# Tuning an antibody Fv against a YolD-like protein

The target is a YolD-like protein from Bacillales: MTSRIENPFSIRFVLPEQRAMYLQMKEDDKLVPMLVIEQDELESFHYIIRDSACEDYAITVKWWKAVKGERGTICSMWGTVKWIDQNGRRIKLINDADSQWISIDSITCVIS

The starting binder is an antibody Fv: VH: EVKLQESGPGLVAPSQSLSITCTVSGFSLSSYIMNWVRQPPGKGLEWLGMILGGGQTFYNSALKSRLSISKDNSKSQVFLKMNSLQTDDTARYYCARAKVYFFNFYIAYWGQGTSVTVSS VL: DIELTQSPASLAVSLGQRATISCRASKSLSLDGINLLFWYQQKPGQPPKLLIYLASNRASGVPDRFWGSGSGTDFTLNIHPVEEEDAATYYCQHDMSRPLTFGAGTKLEIK

Predicted structure:
């Protein structure tokens, strides 16, 4: 059984658990399927990634990350490419706060 | 069939600006990396810069202050502008389409080039 | 900038014999076992044509008589047997860093 939930700030919830469930449903609705990127667009992204690694400058990488079933979120990180792992098909992006290994096959956008 | 054709002014006076147009067919400019390379008479090749499918540009640092690369995807045209020409800018100017394979760059398709002479 | 030094600057080879052209880089062009070096052929009055990519792979349509070898800083282009149509200037090019640079060229003549 599913309930229709409209706006959490206009709806008075009886229990904290009901409010938490409503907010979780809103978050799940934001999930998207894995994106298919054309091969030619990928060539431009790959050039920028390699250039960031070689010339040591920051770029923004966006990638899809699975969350639930075949749906997921678009993640984004600004940083420099410190490693290209060709065998593992992943790159390592770092900035002052974080480092991430990102699958090449999940990348949806690269902005320099 | 991939085709690239450069068109330029031929003769330019020193200190003036150069504009060259590369007209392409057989592929979409929005999907491919384009390059400019020049070759002075009797000498080797010098890479000038590139423009990515999305419009981002990268230049040879030695010439960056004088170069501008742009394109018009709808007209299938790539443009090279170079300012403050000197006689040693005399060369044949090529546009070329690059290919990236697994983070490796190479220039696969070249135009015929257009000759530019910088002379009083 | 990475410098590419080609030798010899010119050579003359008899029809049917072997031509060997050297390219030496000022820094290693090897990235995880992949050599970022390319060979181009340029005949008089024509644009350059890609022959070899990643040091040893022939581009589409390039005959088997052309082959590349080498790694790190030392690379060669071999042509055997040399044919009349091979009279041209040959350039190596690297893709290790910006700017892309080319060797000064090696002119092959058929004697």
């Amino acid at each position: 059984m599913t309930s229709r939930i409209e706006n959490p700030f206009s709806i008075r919830f009886v229990l904290p658990e009901q409010r938490a469930m409503y907010l979780q449903m809103k978050e799940d609705d934001k999930l998207v399927p894995m994106l298919v990127i054309e091969q030619d667009e990928l060539e431009s992204f790959h050039y920028i990634i390699r250039d960031s690694a070689c010339e040591d400058y920051a770029i923004t990488v966006k990638w899809w990350k699975a969350v639930k079933g075949e749906r997921g979120t678009i993640c984004s990180m600004w940083g420099t490419v410190k490693w290209i792992d060709q065998n593992g098909r992943r790159i390592k992006l770092i900035n002052d706060a974080d480092s991430q290994w990102i699958s090449i096959d999940s990348i949806t956008c690269v902005i320099s | 069939e991939v085709k690239l054709q450069e068109s330029g002014p031929g003769l330019v006076a020193p200190s003036q600006s150069l504009s060259i147009t590369c007209t392409v067919s057989g592929f979409s400019l929005s999907s491919y990396i384009m390059n400019w390379v020049r070759q002075p008479p009797g000498k080797g090749l010098e890479w000038l810069g590139m423009i990515l499918g999305g419009g981002q540009t990268f230049y040879n640092s030695a010439l960056k202050s004088r170069l501008s690369i742009s394109k018009d995807n709808s007209k299938s045209q790539v443009f090279l502008k170079m300012n403050s020409l000197q006689t040693d800018d005399t060369a044949r100017y090529y546009c070329a389409r690059a290919k990236v394979y697994f983070f490796n760059f190479y220039i696969a398709y070249w135009g015929q080039g257009t000759s530019v002479t910088v002379s009083s | 900038d990475i410098e590419l030094t080609q030798s010899p600057a010119s050579l003359a080879v008899s029809l049917g014999q072997r031509a060997t052209i050297s390219c030496r880089a000022s820094k290693s062009l090897s990235l995880d076992g992949i050599n970022l070096l390319f060979w181009y052929q340029q005949k008089p009055g024509q644009p350059p044509k890609l022959l070899i990519y990643l040091a040893s792979n022939r581009a589409s349509g390039v005959p088997d008589r052309f082959w590349g070898s080498g790694s790190g800083t030392d690379f060669t282009l071999n042509i055997h047997p040399v044919e009349e149509e091979d009279a041209a200037t040959y350039y190596c090019q690297h893709d290790m860093s910006r700017p892309l640079t080319f060797g000064a060229g090696t002119k092959l003549e058929i004697k």

Binder residues carry H: or L: for the heavy or light chain, numbered sequentially along each; target residues have no prefix. All structures and binding effects here are computed predictions, not measurements.

The Fv starts against a largely helical face. H:I33, H:M50, H:L52, H:F58 and H:F105 gather around Y47, while H:F103 lies against H46, I49, R50, I84 and I104. L:D95 and L:R98 form salt bridges with R50 and D51. Each mutant is compared with the baseline, the best design so far.

## H:G53M/L:D32S

Is this mutant predicted to weaken or strengthen the association? It strengthens it greatly.

In CDR-H2, glycine only grazes S44, whereas methionine rests against E43 and S44. In CDR-L1, aspartate hardly reaches I84, but serine nestles against W83 and I84 and hydrogen-bonds to the I84 backbone. Filling a gap and removing a charge near hydrophobic residues may both help, though their shares cannot be separated. Both edits enter the baseline.

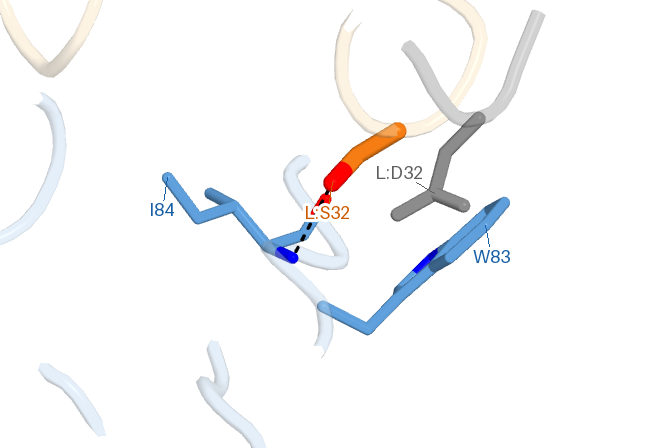
L:D32S beside W83 and I84, with the old binder laid onto the new pose, the old side chain gray, the new one orange and target residues blue. The close-ups each come from a single predicted structure, whose polar contacts are dashed; the description keeps to bonds found in a majority of the models.

## H:F103L/L:M96F

Is this mutant predicted to bind more strongly? No, it appears to bind more weakly.

Leucine at H:103 in CDR-H3 keeps H46, I84 and I104 but loses I49, perhaps filling this hydrophobic patch less fully than a ring. L:96 in CDR-L3 stays marginal with either side chain. The baseline stands.

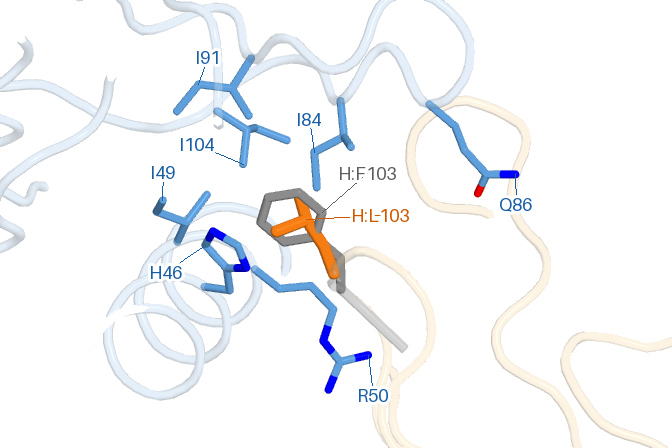
H:F103L among H46, I49, I84 and I104.

## H:F105I/L:L31E

Is the expected binding stronger or weaker? Much weaker.

H:105 trades contact with R50 for Y47, while H:I33 and H:V100 lose Y47. In CDR-L1, L:L31 covers A53 and C54, but glutamate finds no stable partner. A charge probably suits that nonpolar spot poorly, although either edit could be responsible. Neither is kept.

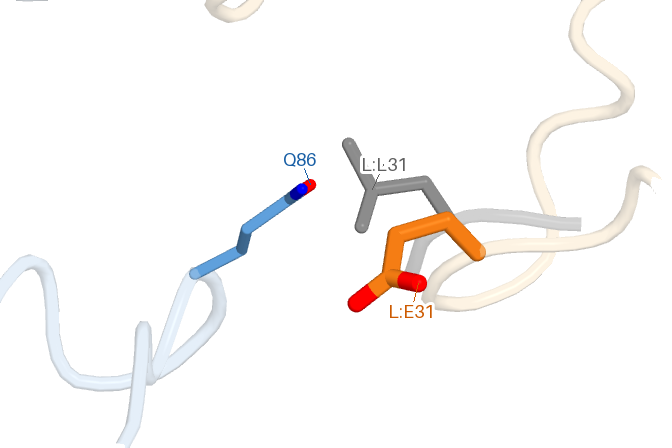
L:L31E with Q86, the old binder laid onto the new pose.

## L:R98G

Does this edit strengthen the modelled hold on the target? No, binding gets far weaker.

This CDR-L3 arginine pairs with D51, leans against E55 and shares a backbone hydrogen bond with it. With glycine, the Fv cannot be placed reliably, suggesting that the long, positive side chain anchors it at this acidic patch. Arginine stays.

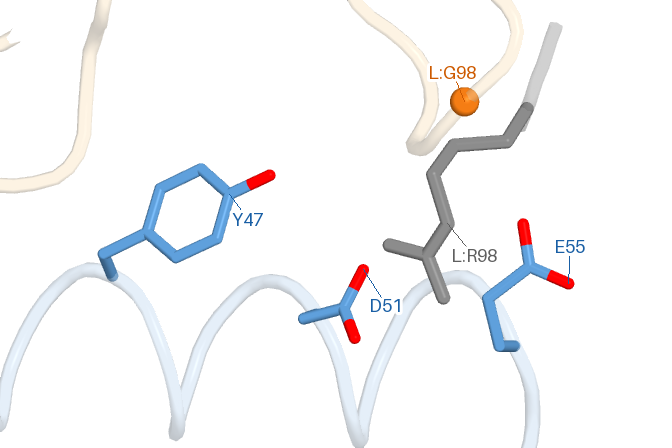
L:R98G with Y47, D51 and E55.

## L:S32Q

Is the predicted effect beneficial, detrimental or neutral? Strongly detrimental.

Glutamine preserves the hydrogen bond to the I84 backbone and the contact with W83, yet no longer fits snugly against I84. H:F102 also loses I104. The longer side chain may hold the loop away from the strand, so serine remains.

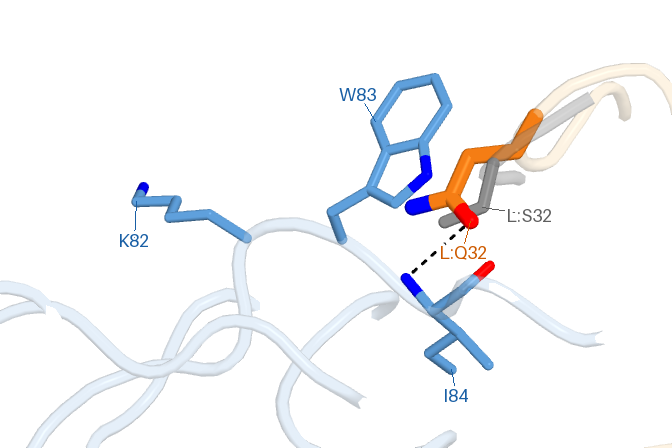
L:S32Q beside K82, W83 and I84.

## H:F102W/L:L31V

Does this mutant weaken or strengthen the computed association? It weakens it.

H:F102 in CDR-H3 touches Q86 and I104 and shares a backbone hydrogen bond with H46. Tryptophan keeps I104 and reaches R89 but gives up the rest, possibly because of its bulk. Valine at L:31 still covers A53 and C54, though L:R98 loses its close fit with E55. Both edits are dropped.

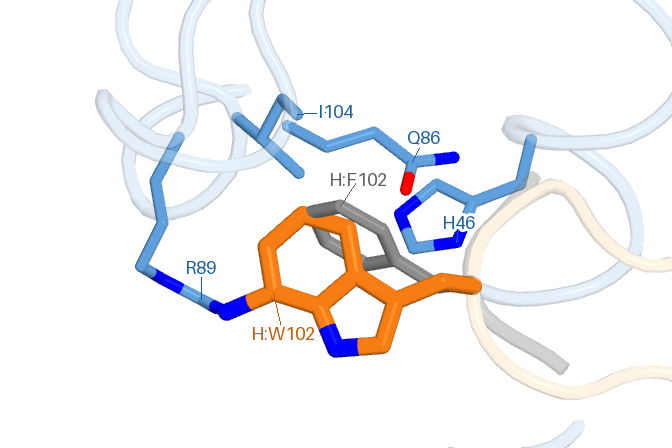
H:F102W among H46, Q86, R89 and I104.

## L:L31R

Is this mutant expected to bind more strongly? No, it appears far weaker.

Replacing the leucine over A53 and C54 leaves no dependable binding arrangement. Together with the glutamate mutant, this suggests that the spot prefers a hydrophobic side chain to either charge. Leucine is retained.

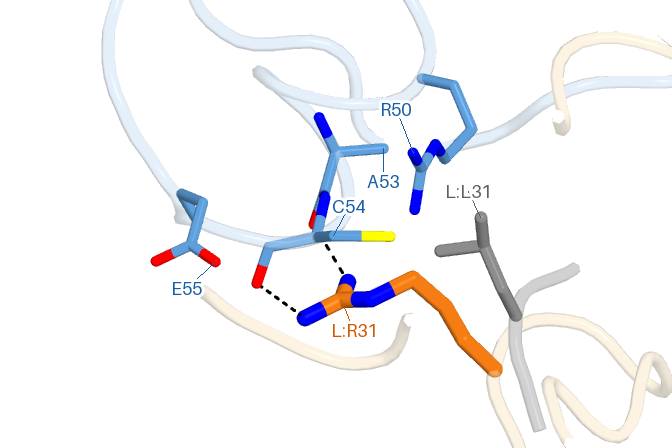
L:L31R with R50, A53, C54 and E55.

## H:F102I/L:S97N

Stronger or weaker, by prediction? Weaker.

In CDR-L3, L:S97 only brushes E55, while asparagine gains a hydrogen bond to the C54 backbone. Isoleucine at H:102, however, keeps none of the ring's steady contacts with H46, Q86 and I104. That loss plausibly outweighs the new bond, and the baseline holds.

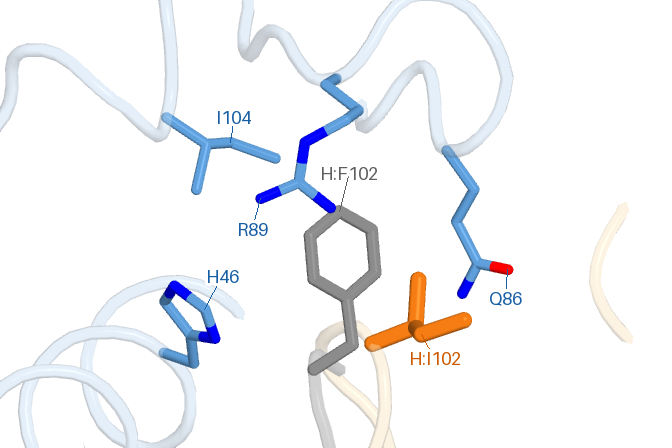
H:F102I with H46, Q86, R89 and I104.

## H:F102L/L:L31V

Does this pair tighten the predicted grip? No, binding gets weaker.

Leucine at H:102 merely skims H46, Q86 and I104, probably lacking the ring's reach. L:V31 again keeps A53 and C54, and L:R98 again eases away from E55. Since valine appears in both this and the H:F102W mutant, it may share the blame. Neither edit is kept.

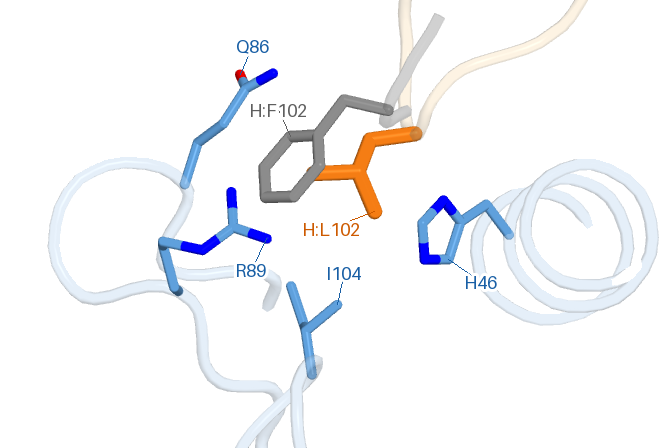
H:F102L with H46, Q86, R89 and I104.

## H:F103L/L:S32N

Beneficial, detrimental or neutral in the model? Strongly detrimental.

This time leucine at H:103 retains all the ring's partners, so lost contacts there do not explain the result. Asparagine at L:32 behaves like glutamine, keeping W83 and the backbone hydrogen bond but losing the close fit with I84. Size at L:32 is again a likely factor. The baseline is unchanged.

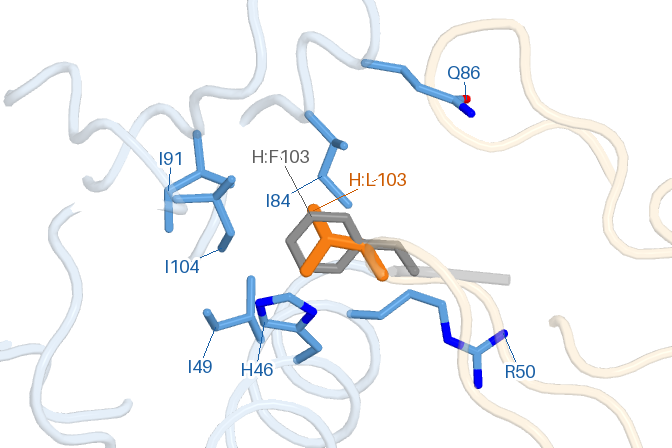
H:F103L among H46, I49, I84 and I104.

## H:N104T/L:G33W

Is the association expected to weaken or strengthen? It weakens.

H:104 in CDR-H3 shifts from faint contact with Q86 to faint contact with R50. In CDR-L1, tryptophan settles against W83, which glycine scarcely meets, while H:F102 loses its backbone bond with H46. The contacts give no clear explanation, and both edits are discarded.

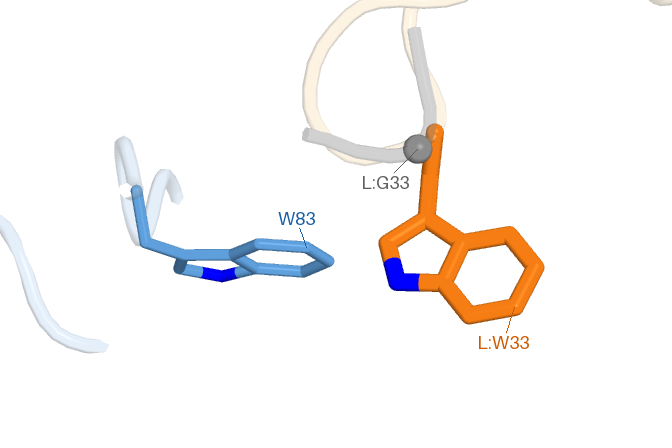
L:G33W beside W83.

## L:D95E/L:M96V

Is this mutant predicted to bind more strongly? No, it appears weaker.

Glutamate at L:95 in CDR-L3 keeps the negative charge, but a backbone hydrogen bond replaces the salt bridge with R50. The extra length may misplace the carboxylate. Valine at L:96, like methionine, only grazes C54 and E55. The baseline stays.

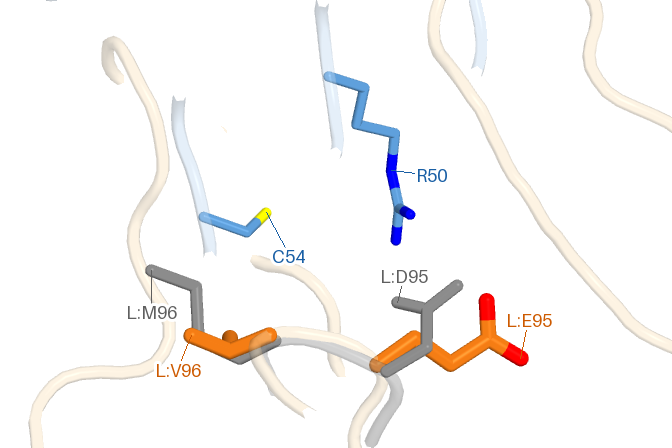
L:D95E/L:M96V with R50 and C54.

## H:V100Y

Is the computed binding stronger or weaker? Stronger.

Valine in CDR-H3 touches Y47, whereas tyrosine lies against E43 and H46 and hydrogen-bonds to H46. A ring with a polar tip seems to suit this partly polar stretch of helix. H:F105 also gains E43, and L:R98 gains a hydrogen bond to Y47. H:F102 loses its backbone bond with H46, which is evidently dispensable here. The edit joins the baseline.

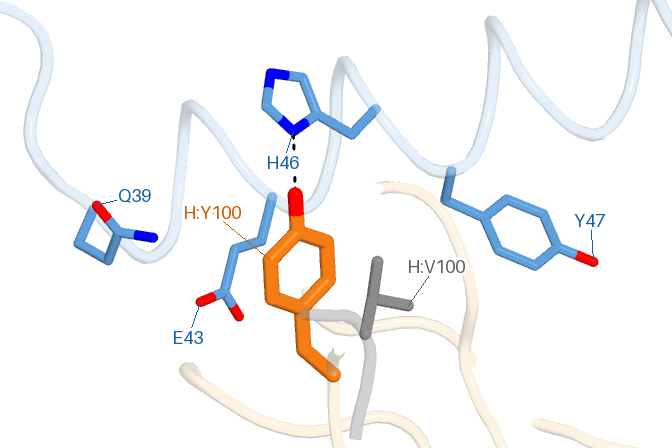
H:V100Y with E43, H46 and Y47.

## L:D95L/L:R98W

Does this pair strengthen the modelled hold? No, binding gets far weaker.

Hydrophobic side chains replace the residues that form salt bridges with R50 and D51, and no trustworthy complex emerges. Those target charges are presumably left without partners. Both edits are rejected.

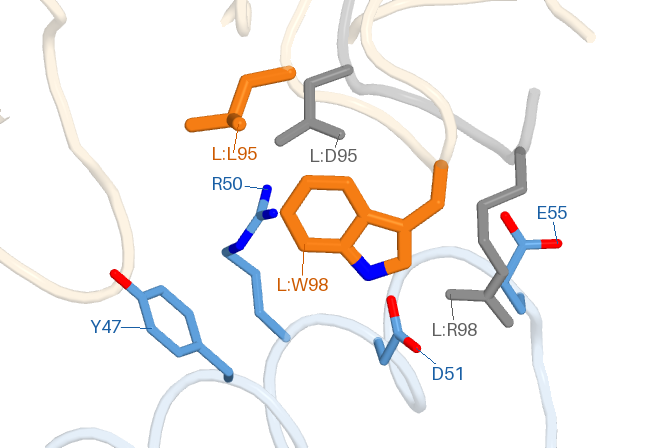
L:D95L/L:R98W with Y47, R50, D51 and E55.

## What this target wants

The best design carries H:G53M/H:V100Y/L:D32S and is predicted to bind far better than the start: VH: EVKLQESGPGLVAPSQSLSITCTVSGFSLSSYIMNWVRQPPGKGLEWLGMILMGGQTFYNSALKSRLSISKDNSKSQVFLKMNSLQTDDTARYYCARAKYYFFNFYIAYWGQGTSVTVSS VL: DIELTQSPASLAVSLGQRATISCRASKSLSLSGINLLFWYQQKPGQPPKLLIYLASNRASGVPDRFWGSGSGTDFTLNIHPVEEEDAATYYCQHDMSRPLTFGAGTKLEIK

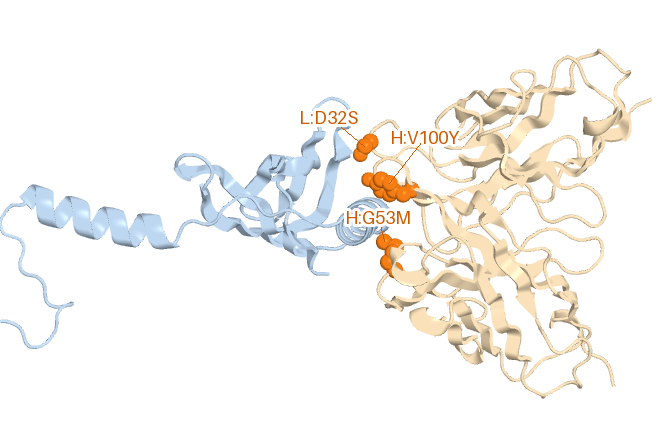
The final complex, with the target pale blue, the binder pale orange and side chains that differ from the start as orange spheres.

The predictions favor matched charges in CDR-L3: aspartate at L:95 for R50, and arginine at L:98 for D51 and E55. Along the helix, they favor hydrophobic residues around Y47, methionine at H:53 against E43 and S44, and tyrosine at H:100 to reach H46. Phenylalanines at H:102 and H:103 cover I84 and I104, and another at H:105 meets E43 and Y47, although these rings were only replaced alongside other edits. In CDR-L1, the preferred residues are leucine at L:31 over A53 and C54, and a small serine at L:32 beside W83 and I84.

The predictions argue against removing the salt bridges, putting a charge at L:31 or enlarging L:32. An added contact alone does not ensure better predicted binding.